The target is a DUF7716 domain-containing protein from Sorangium.

Target sequence: MGTPLLKEVLQNWQKYEPDDDIYVPSGTIVTLDTPVTILPFDRHRPRRFEDLEYILSFEQVRDAIVGLEAQLRRETSAEERLAAVLHYARYDAFIDPQHVSVGRLRE

Starting nanobody, numbered sequentially along the chain: QVQLVESGGGLVQSGDSLRLSCTASGRLSNLARVGWYRQAPGKRRELVADILINGTIYYADSVKGRFTISRDNTKDTVYLQMNSLKPEDTAVYYCNALDREIPKRYWGKGTQVTVSS

Co-folded model of the target and the binder:
């Protein structure tokens, strides 16, 4: 139940329960070094509470990564996974695979 | 649009087995993952098991060792073999899939599984 870094979470994404939610410190730029708080789903918990802000569930993390890897037909790096997850959280859409393999989003 | 049709639900006794089937209207190769959710009355829907296009399989802790997911790409069908059923497994079971190309999920209408003691 600690506060793992997002890199560790994305590297081991398959081990987390799909119904768990990921929170980050409010007002921060999310990077691989961001400490994250993982909490079970709670319908009464607001998106922002205390100093934390919800970004997405592990079900969404799974879909973002699985969708990208299905198109690329290979495993992805933590950097590629971060790009996919943040894109999904912001746009509710899969990231364009042409722009993920070098750590950049499409211009 | 992909349609998913579930079958194989029913009323059984504790300790029995059931096999659920989910048949897709298109090719399974067009889906990034296919899996099973369940929802008991008064509870939220939970992921039970899924199989990814690359063959990777997930099981919820509550079903590990008792349930087995598999697929038959020639029939575009995914199966959930449920052994050693318990009353806690009583739920409507839904097939769910993720499109390979767009962030679209497809849902079946569900099949009831009832396990009596």
């Amino acid at each position: 139940m600690g506060t793992p870094l997002l890199k560790e979470v994305l590297q081991n994404w398959q081990k987390y329960e799909p119904d768990d939610d990921i929170y980050v410190p409010s007002g921060t730029i999310v990077t691989l070094d961001t400490p994250v708080t993982i909490l079970p789903f709670d319908r009464h918990r607001p998106r922002r509470f205390e100093d934390l802000e919800y970004i997405l569930s592990f079900e969404q993390v799974r879909d973002a990564i699985v969708g990208l890897e299905a198109q690329l037909r290979r495993e992805t790096s933590a950097e590629e996974r971060l790009a996919a997850v943040l894109h999904y959280a912001r746009y509710d859409a899969f990231i364009d695979p042409q722009h993920v393999s070098v750590g950049r989003l499409r211009e | 649009q992909v349609q998913l049709v579930e079958s194989g639900g029913g009323l059984v006794q504790s300790g029995d087995s059931l096999r659920l089937s989910c048949t897709a209207s298109g090719r399974l190769s067009n889906l990034a993952r296919v899996g099973w959710y369940r929802q008991a009355p008064g509870k939220r829907r939970e992921l039970v098991a899924d199989i990814l296009i690359n063959g990777t399989i997930y099981y919820a802790d509550s079903v590990k060792g008792r349930f087995t997911i598999s697929r038959d790409n020639t029939k575009d069908t995914v199966y959930l073999q449920m052994n050693s059923l318990k009353p806690e497994d009583t739920a409507v079971y839904y097939c769910n899939a993720l499109d390979r190309e767009i962030p679209k999920r497809y849902w079946g209408k569900g099949t009831q599984v009832t396990v009596s003691s």

Every structure and outcome here is computed by a model, and none is measured in an assay.

## Step 1: Three CDR3 positions

Are E101S, P103V and R105Y predicted to make the nanobody engage the target more strongly? No, less strongly. Neither the start nor this variant has a reliable pose, so contacts cannot explain why. The start remains the template.

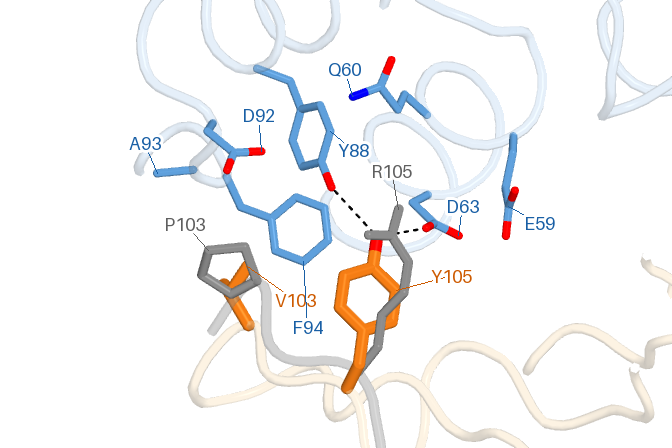
R105Y and P103V with target Glu59, Asp63, Tyr88 and Phe94, showing old side chains in gray, new ones in orange and the target in blue. Here and below, any dashes link polar atoms that lie close in one sampled model; the text follows the consensus of the predictions, so the two can differ.

## Step 2: CDR1 and CDR3

Do A32F and R105M increase predicted binding, decrease it or leave it unchanged? They decrease it. Both add hydrophobic character, but the model again cannot place the nanobody with confidence, and neither is kept.

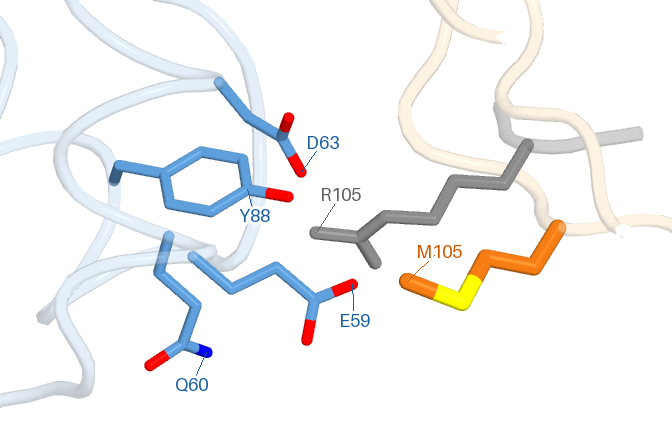
R105M with target Glu59, Gln60, Asp63 and Tyr88.

## Step 3: Asp50 and Arg105

What do D50Q and R105K mean for predicted binding? It is greatly enhanced, and this becomes the template. A credible pose appears, with Lys105 in CDR3 forming salt bridges to the target's Glu59 and Asp63. Gln50 in CDR2 only brushes target Trp13, Arg62 and Val66. Lysine plausibly fits the acidic pair better than arginine, though the two replacements are not tested separately.

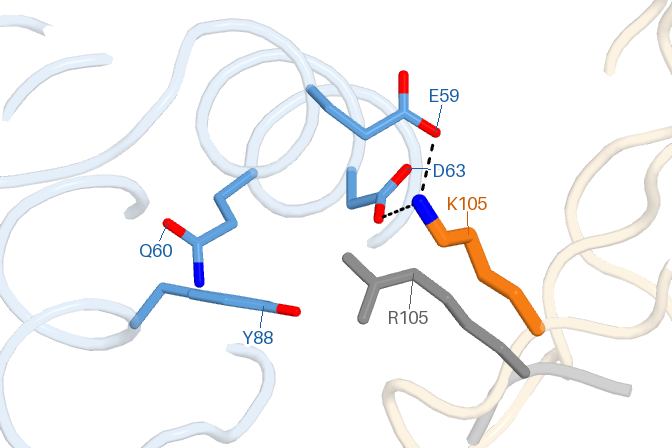
R105K with target Glu59, Gln60, Asp63 and Tyr88.

## Step 4: Neighbors in CDR2

Are L52R and I53W expected to undermine what the template does well? Yes, and both are dropped. Trp53 extends isoleucine's contact with target Ala70 to Glu69 and Arg73. Arg52 keeps leucine's contact with target Val66 and adds Trp13, but sits close to the target's Arg62. Repulsion between the arginines may be the cost in this pose.

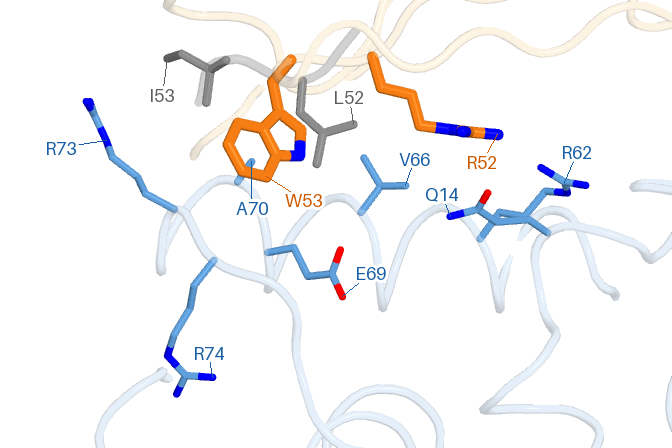
I53W and L52R with target Arg62, Val66, Glu69, Ala70 and Arg73.

## Step 5: Two arginines and an isoleucine

Is the variant with R33Y, R100A and I102L predicted to be the better binder? No, it is comparable, so the template stays. In CDR1, Tyr33 trades a salt bridge with target Asp63 for a hydrogen bond. In CDR3, Ala100 removes a like charge near target Arg73 but loses a backbone hydrogen bond to Gln71. Residue 102 grazes target Phe94 either way. Gains and losses may cancel.

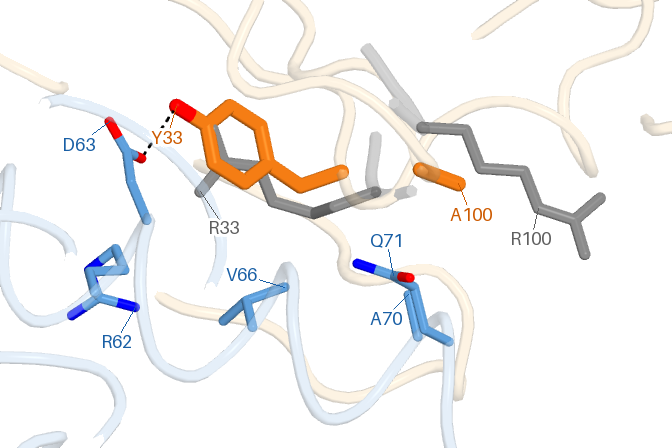
R33Y and R100A with target Asp63, Val66, Ala70 and Gln71.

## Step 6: Aliphatic side chains in CDR2

Should Q50L, L52I and N54L give stronger engagement in the model? No, far weaker, and no trustworthy pose remains. In the template, Leu52 rests on target Val66, while Gln50 and Asn54 lie by target Arg62 and Arg73. Hydrocarbon side chains may suit those charged neighbors poorly.

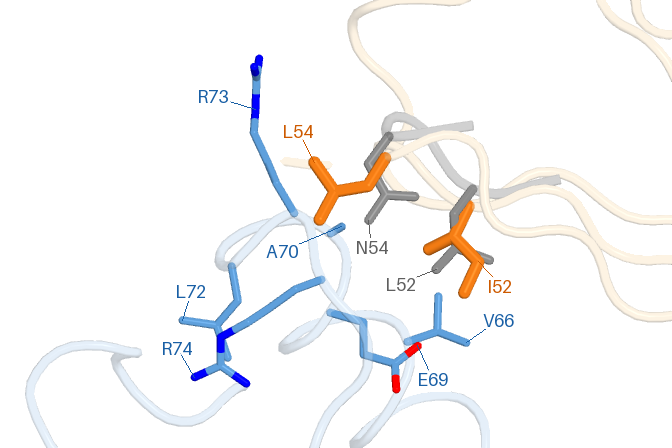
N54L and L52I, overlaid on the template's pose, with target Val66, Ala70 and Arg73.

## Step 7: Ile53 and Lys105

Which way do I53L and K105N move computed binding? Sharply down, with the pose now uncertain. Leucine only reshapes the side chain that meets target Ala70, whereas neutral asparagine cannot form lysine's salt bridges to target Glu59 and Asp63. That makes K105N the likelier cause.

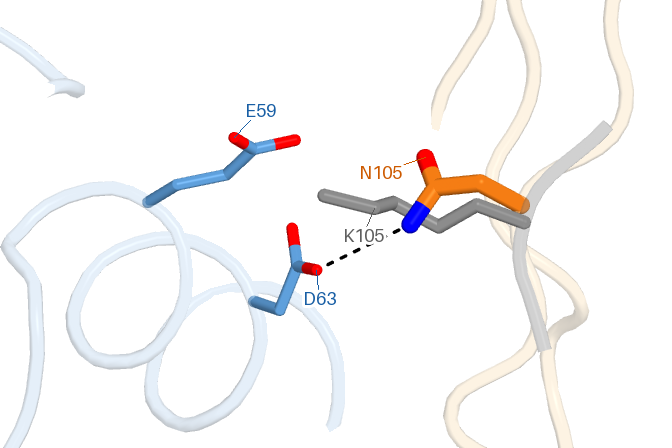
K105N with target Glu59 and Asp63.

## Step 8: Charges in CDR2 and CDR3

What is the predicted consequence of Q50D, E101R and I102T? Reduced binding, even though Asp50 gains a salt bridge to target Arg62. Residues 101 and 102 touch the target only lightly, before and after. In the framework, Arg44 loses its salt bridge to target Asp20 and Tyr37 leaves target Pro18, which may offset the gain.

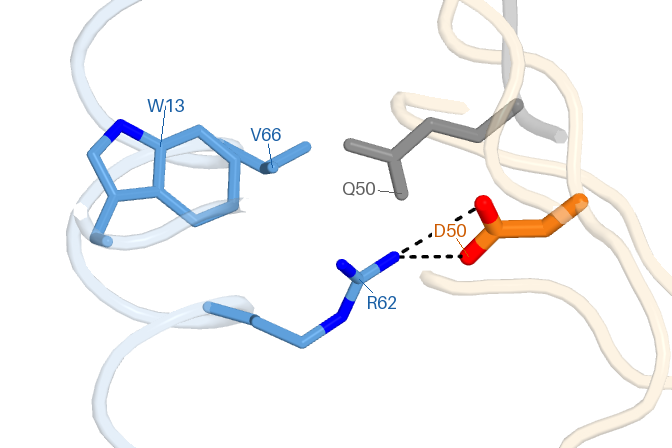
Q50D with target Trp13, Arg62 and Val66.

## Step 9: Gln50 and Ile53

Do Q50D and I53V erode the template's predicted binding? Yes, they do. Asp50 again pairs with target Arg62, and the same two framework contacts go. The shorter Val53 also loses steady contact with target Ala70. Both Asp50 variants retain a pose that the start lacks, which points to Lys105 as the likely anchor.

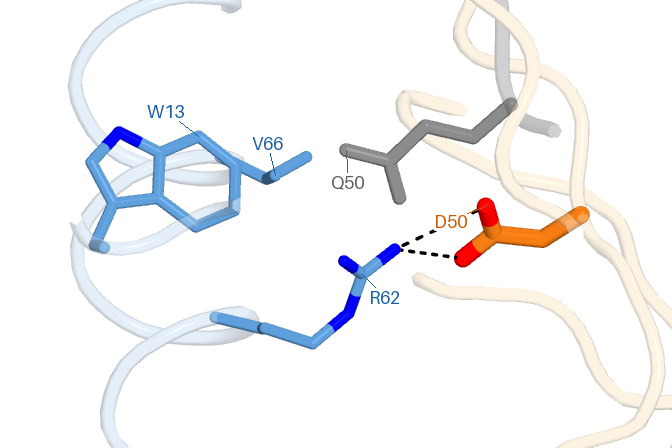
Q50D with target Trp13, Arg62 and Val66.

## Step 10: Three aromatics

Do N54Y, Y58W and P103F make a better binder in the model? No, a far worse one, with no dependable pose. In the template, Asn54 meets target Arg73, Tyr58 has no lasting contact, and Pro103 nestles against target Tyr88, Ala93 and Phe94. Phenylalanine may be too big for that spot, though all three replacements add bulk.

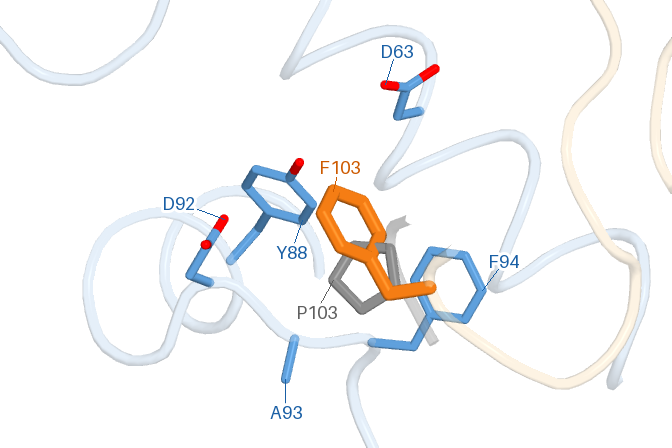
P103F with target Tyr88, Ala93 and Phe94.

## Step 11: Leu52, Arg100 and Pro103

Will L52V, R100K and P103E tighten predicted engagement? No, it weakens greatly, and the model loses the pose. Valine shortens the side chain on target Val66, and lysine keeps the positive charge near target Arg73. Glutamate brings a charge to proline's largely hydrophobic site, a plausible source of the loss.

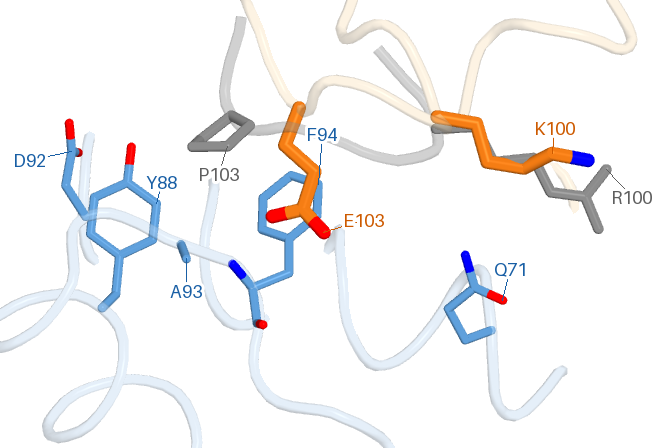
P103E and R100K, overlaid on the template's pose, with target Gln71, Tyr88, Ala93 and Phe94.

## Step 12: Arg33 and Leu98

With R33K and L98W, does predicted binding rise, fall or hold? It falls steeply, leaving no reliable pose. Lysine preserves the charge that Arg33 offers target Asp63. Leu98 in CDR3, however, already sits against target Asp63, Val66 and Phe94, where tryptophan may not fit.

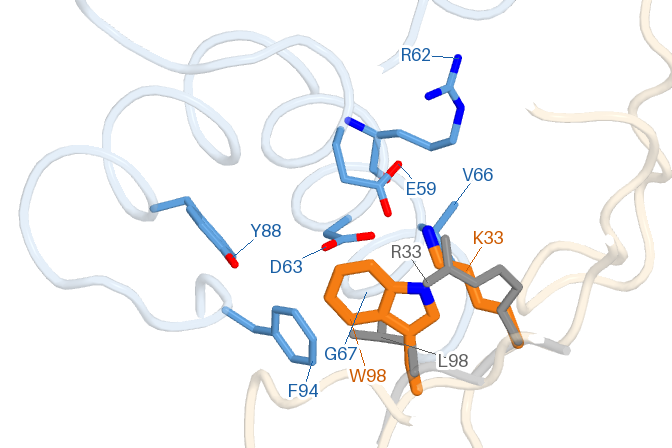
R33K and L98W, overlaid on the template's pose, with target Asp63, Val66 and Phe94.

## Step 13: Gln50 and Pro103

How do Q50M and P103S affect modelled binding? It is much reduced, and the placement becomes uncertain. Methionine removes a polar amide beside target Arg62, while serine brings a hydroxyl to the patch around target Tyr88 and Phe94. Either could be a mismatch.

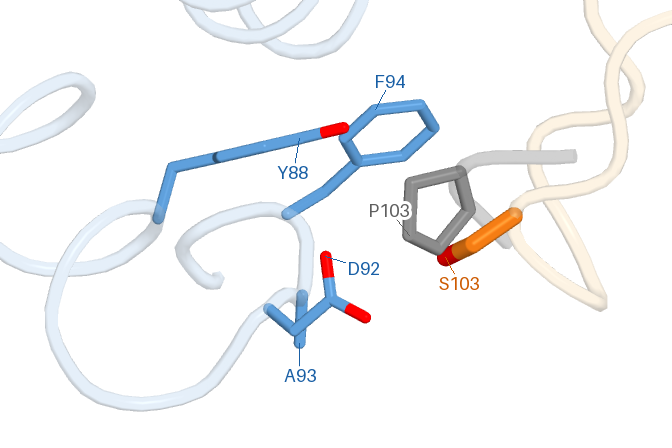
P103S, overlaid on the template's pose, with target Tyr88, Ala93 and Phe94.

## Step 14: Ile53 and Leu98

Are I53R and L98F predicted to undercut the template? Yes, severely, and no convincing pose survives. Arginine replaces a hydrophobic contact on target Ala70 with a charge, perhaps too near target Arg73. This is also the second large loss involving an aromatic at 98, which suggests limited room there.

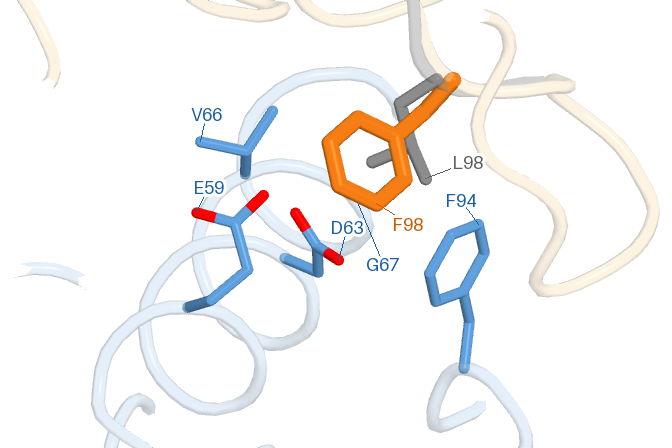
L98F, overlaid on the template's pose, with target Asp63, Val66 and Phe94.

## Step 15: Arg33 and Ile53

Is the R33Y and I53W variant expected to bind better? Yes, and it becomes the template. Tyr33 hydrogen-bonds to target Asp63 in place of the salt bridge, and Trp53 spreads beyond target Ala70 to Glu69 and Arg73, probably covering more of the helix. Gln50 also gains a hydrogen bond to target Arg62. Each replacement appeared earlier, with other partners, in a variant that did not advance, so context seems to matter.

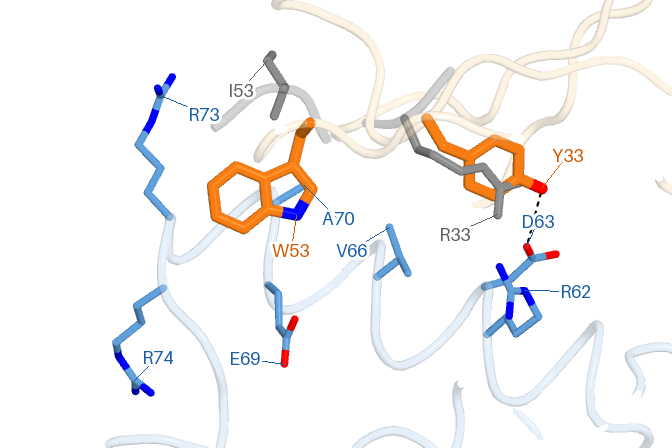
I53W and R33Y with target Asp63, Glu69, Ala70 and Arg73.

## Step 16: Leu52, Tyr58 and Pro103

Do L52R, Y58F and P103A strengthen predicted engagement? Yes, and all three join the template. Arg52 keeps the contact with target Val66 and now hydrogen-bonds to Gln14, without the close approach to Arg62 seen in step 4. Phe58 remains peripheral, and Ala103 meets the same three target residues as proline. Framework Tyr37 and Arg44 regain target Pro18 and Asp20. The new hydrogen bond may help, but no replacement is isolated.

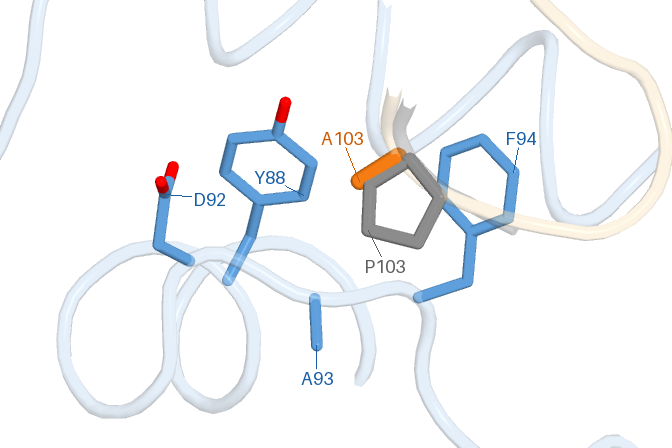
P103A with target Tyr88, Asp92, Ala93 and Phe94.

## Step 17: Arg100 and Ala103

Do R100Q and A103Y raise, lower or preserve predicted binding? They lower it, so the template stands. Gln100 removes the like charge near target Arg73 but gives up arginine's hydrogen bond to the Ala70 backbone. Tyr103 keeps target Phe94 but loses Tyr88 and Ala93, suggesting that its ring cannot settle where alanine does.

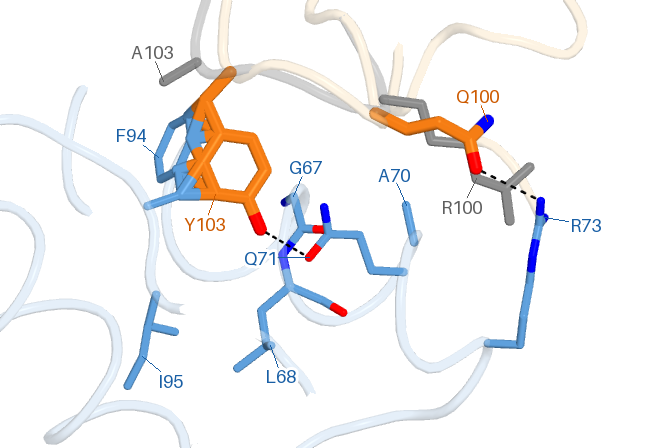
A103Y and R100Q with target Ala70, Gln71, Arg73 and Phe94.

## What this target wants

The best design comes from step 16 and carries R33Y, D50Q, L52R, I53W, Y58F, P103A and R105K. It is predicted to bind far better than the start, with moderate confidence in its interface.

Final sequence: QVQLVESGGGLVQSGDSLRLSCTASGRLSNLAYVGWYRQAPGKRRELVAQIRWNGTIFYADSVKGRFTISRDNTKDTVYLQMNSLKPEDTAVYYCNALDREIAKKYWGKGTQVTVSS

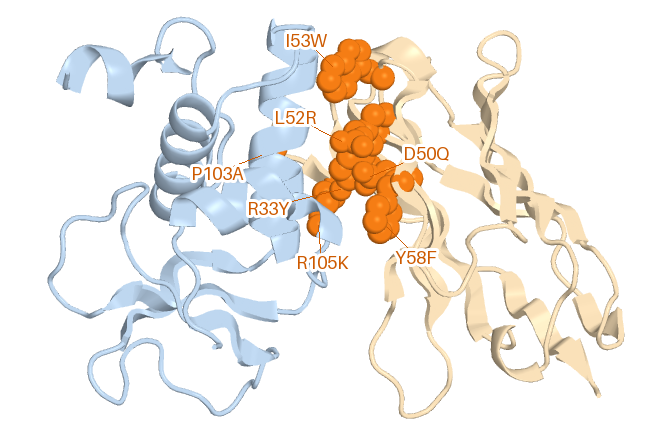
The final complex, with the target in pale blue, the nanobody in pale orange and side chains that differ from the start as orange spheres.

In CDR3, the predictions favor lysine at 105 against target Glu59 and Asp63, leucine at 98 against Asp63 and Phe94, and a small nonpolar residue at 103 against Tyr88, Ala93 and Phe94. Arg100 reaches the target's Ala70 backbone despite the nearby Arg73.

Along the same target helix, they favor Tyr33 and Gln50 as hydrogen-bond partners for Asp63 and Arg62, and a broad Trp53 over Glu69, Ala70 and Arg73. Arg52 seems to suit Val66 when it can also reach Gln14. The framework contributes too: Tyr37 and Leu47 rest on target Pro18, while Arg44 and Arg45 pair with the acidic Asp19, Asp20 and Glu59.

The predictions disfavor variants with aromatics at 98, bulky or polar residues at 103, a neutral residue at 105, or aspartate or a hydrophobic residue at 50. Because every step combines replacements, these preferences are inferences about individual positions.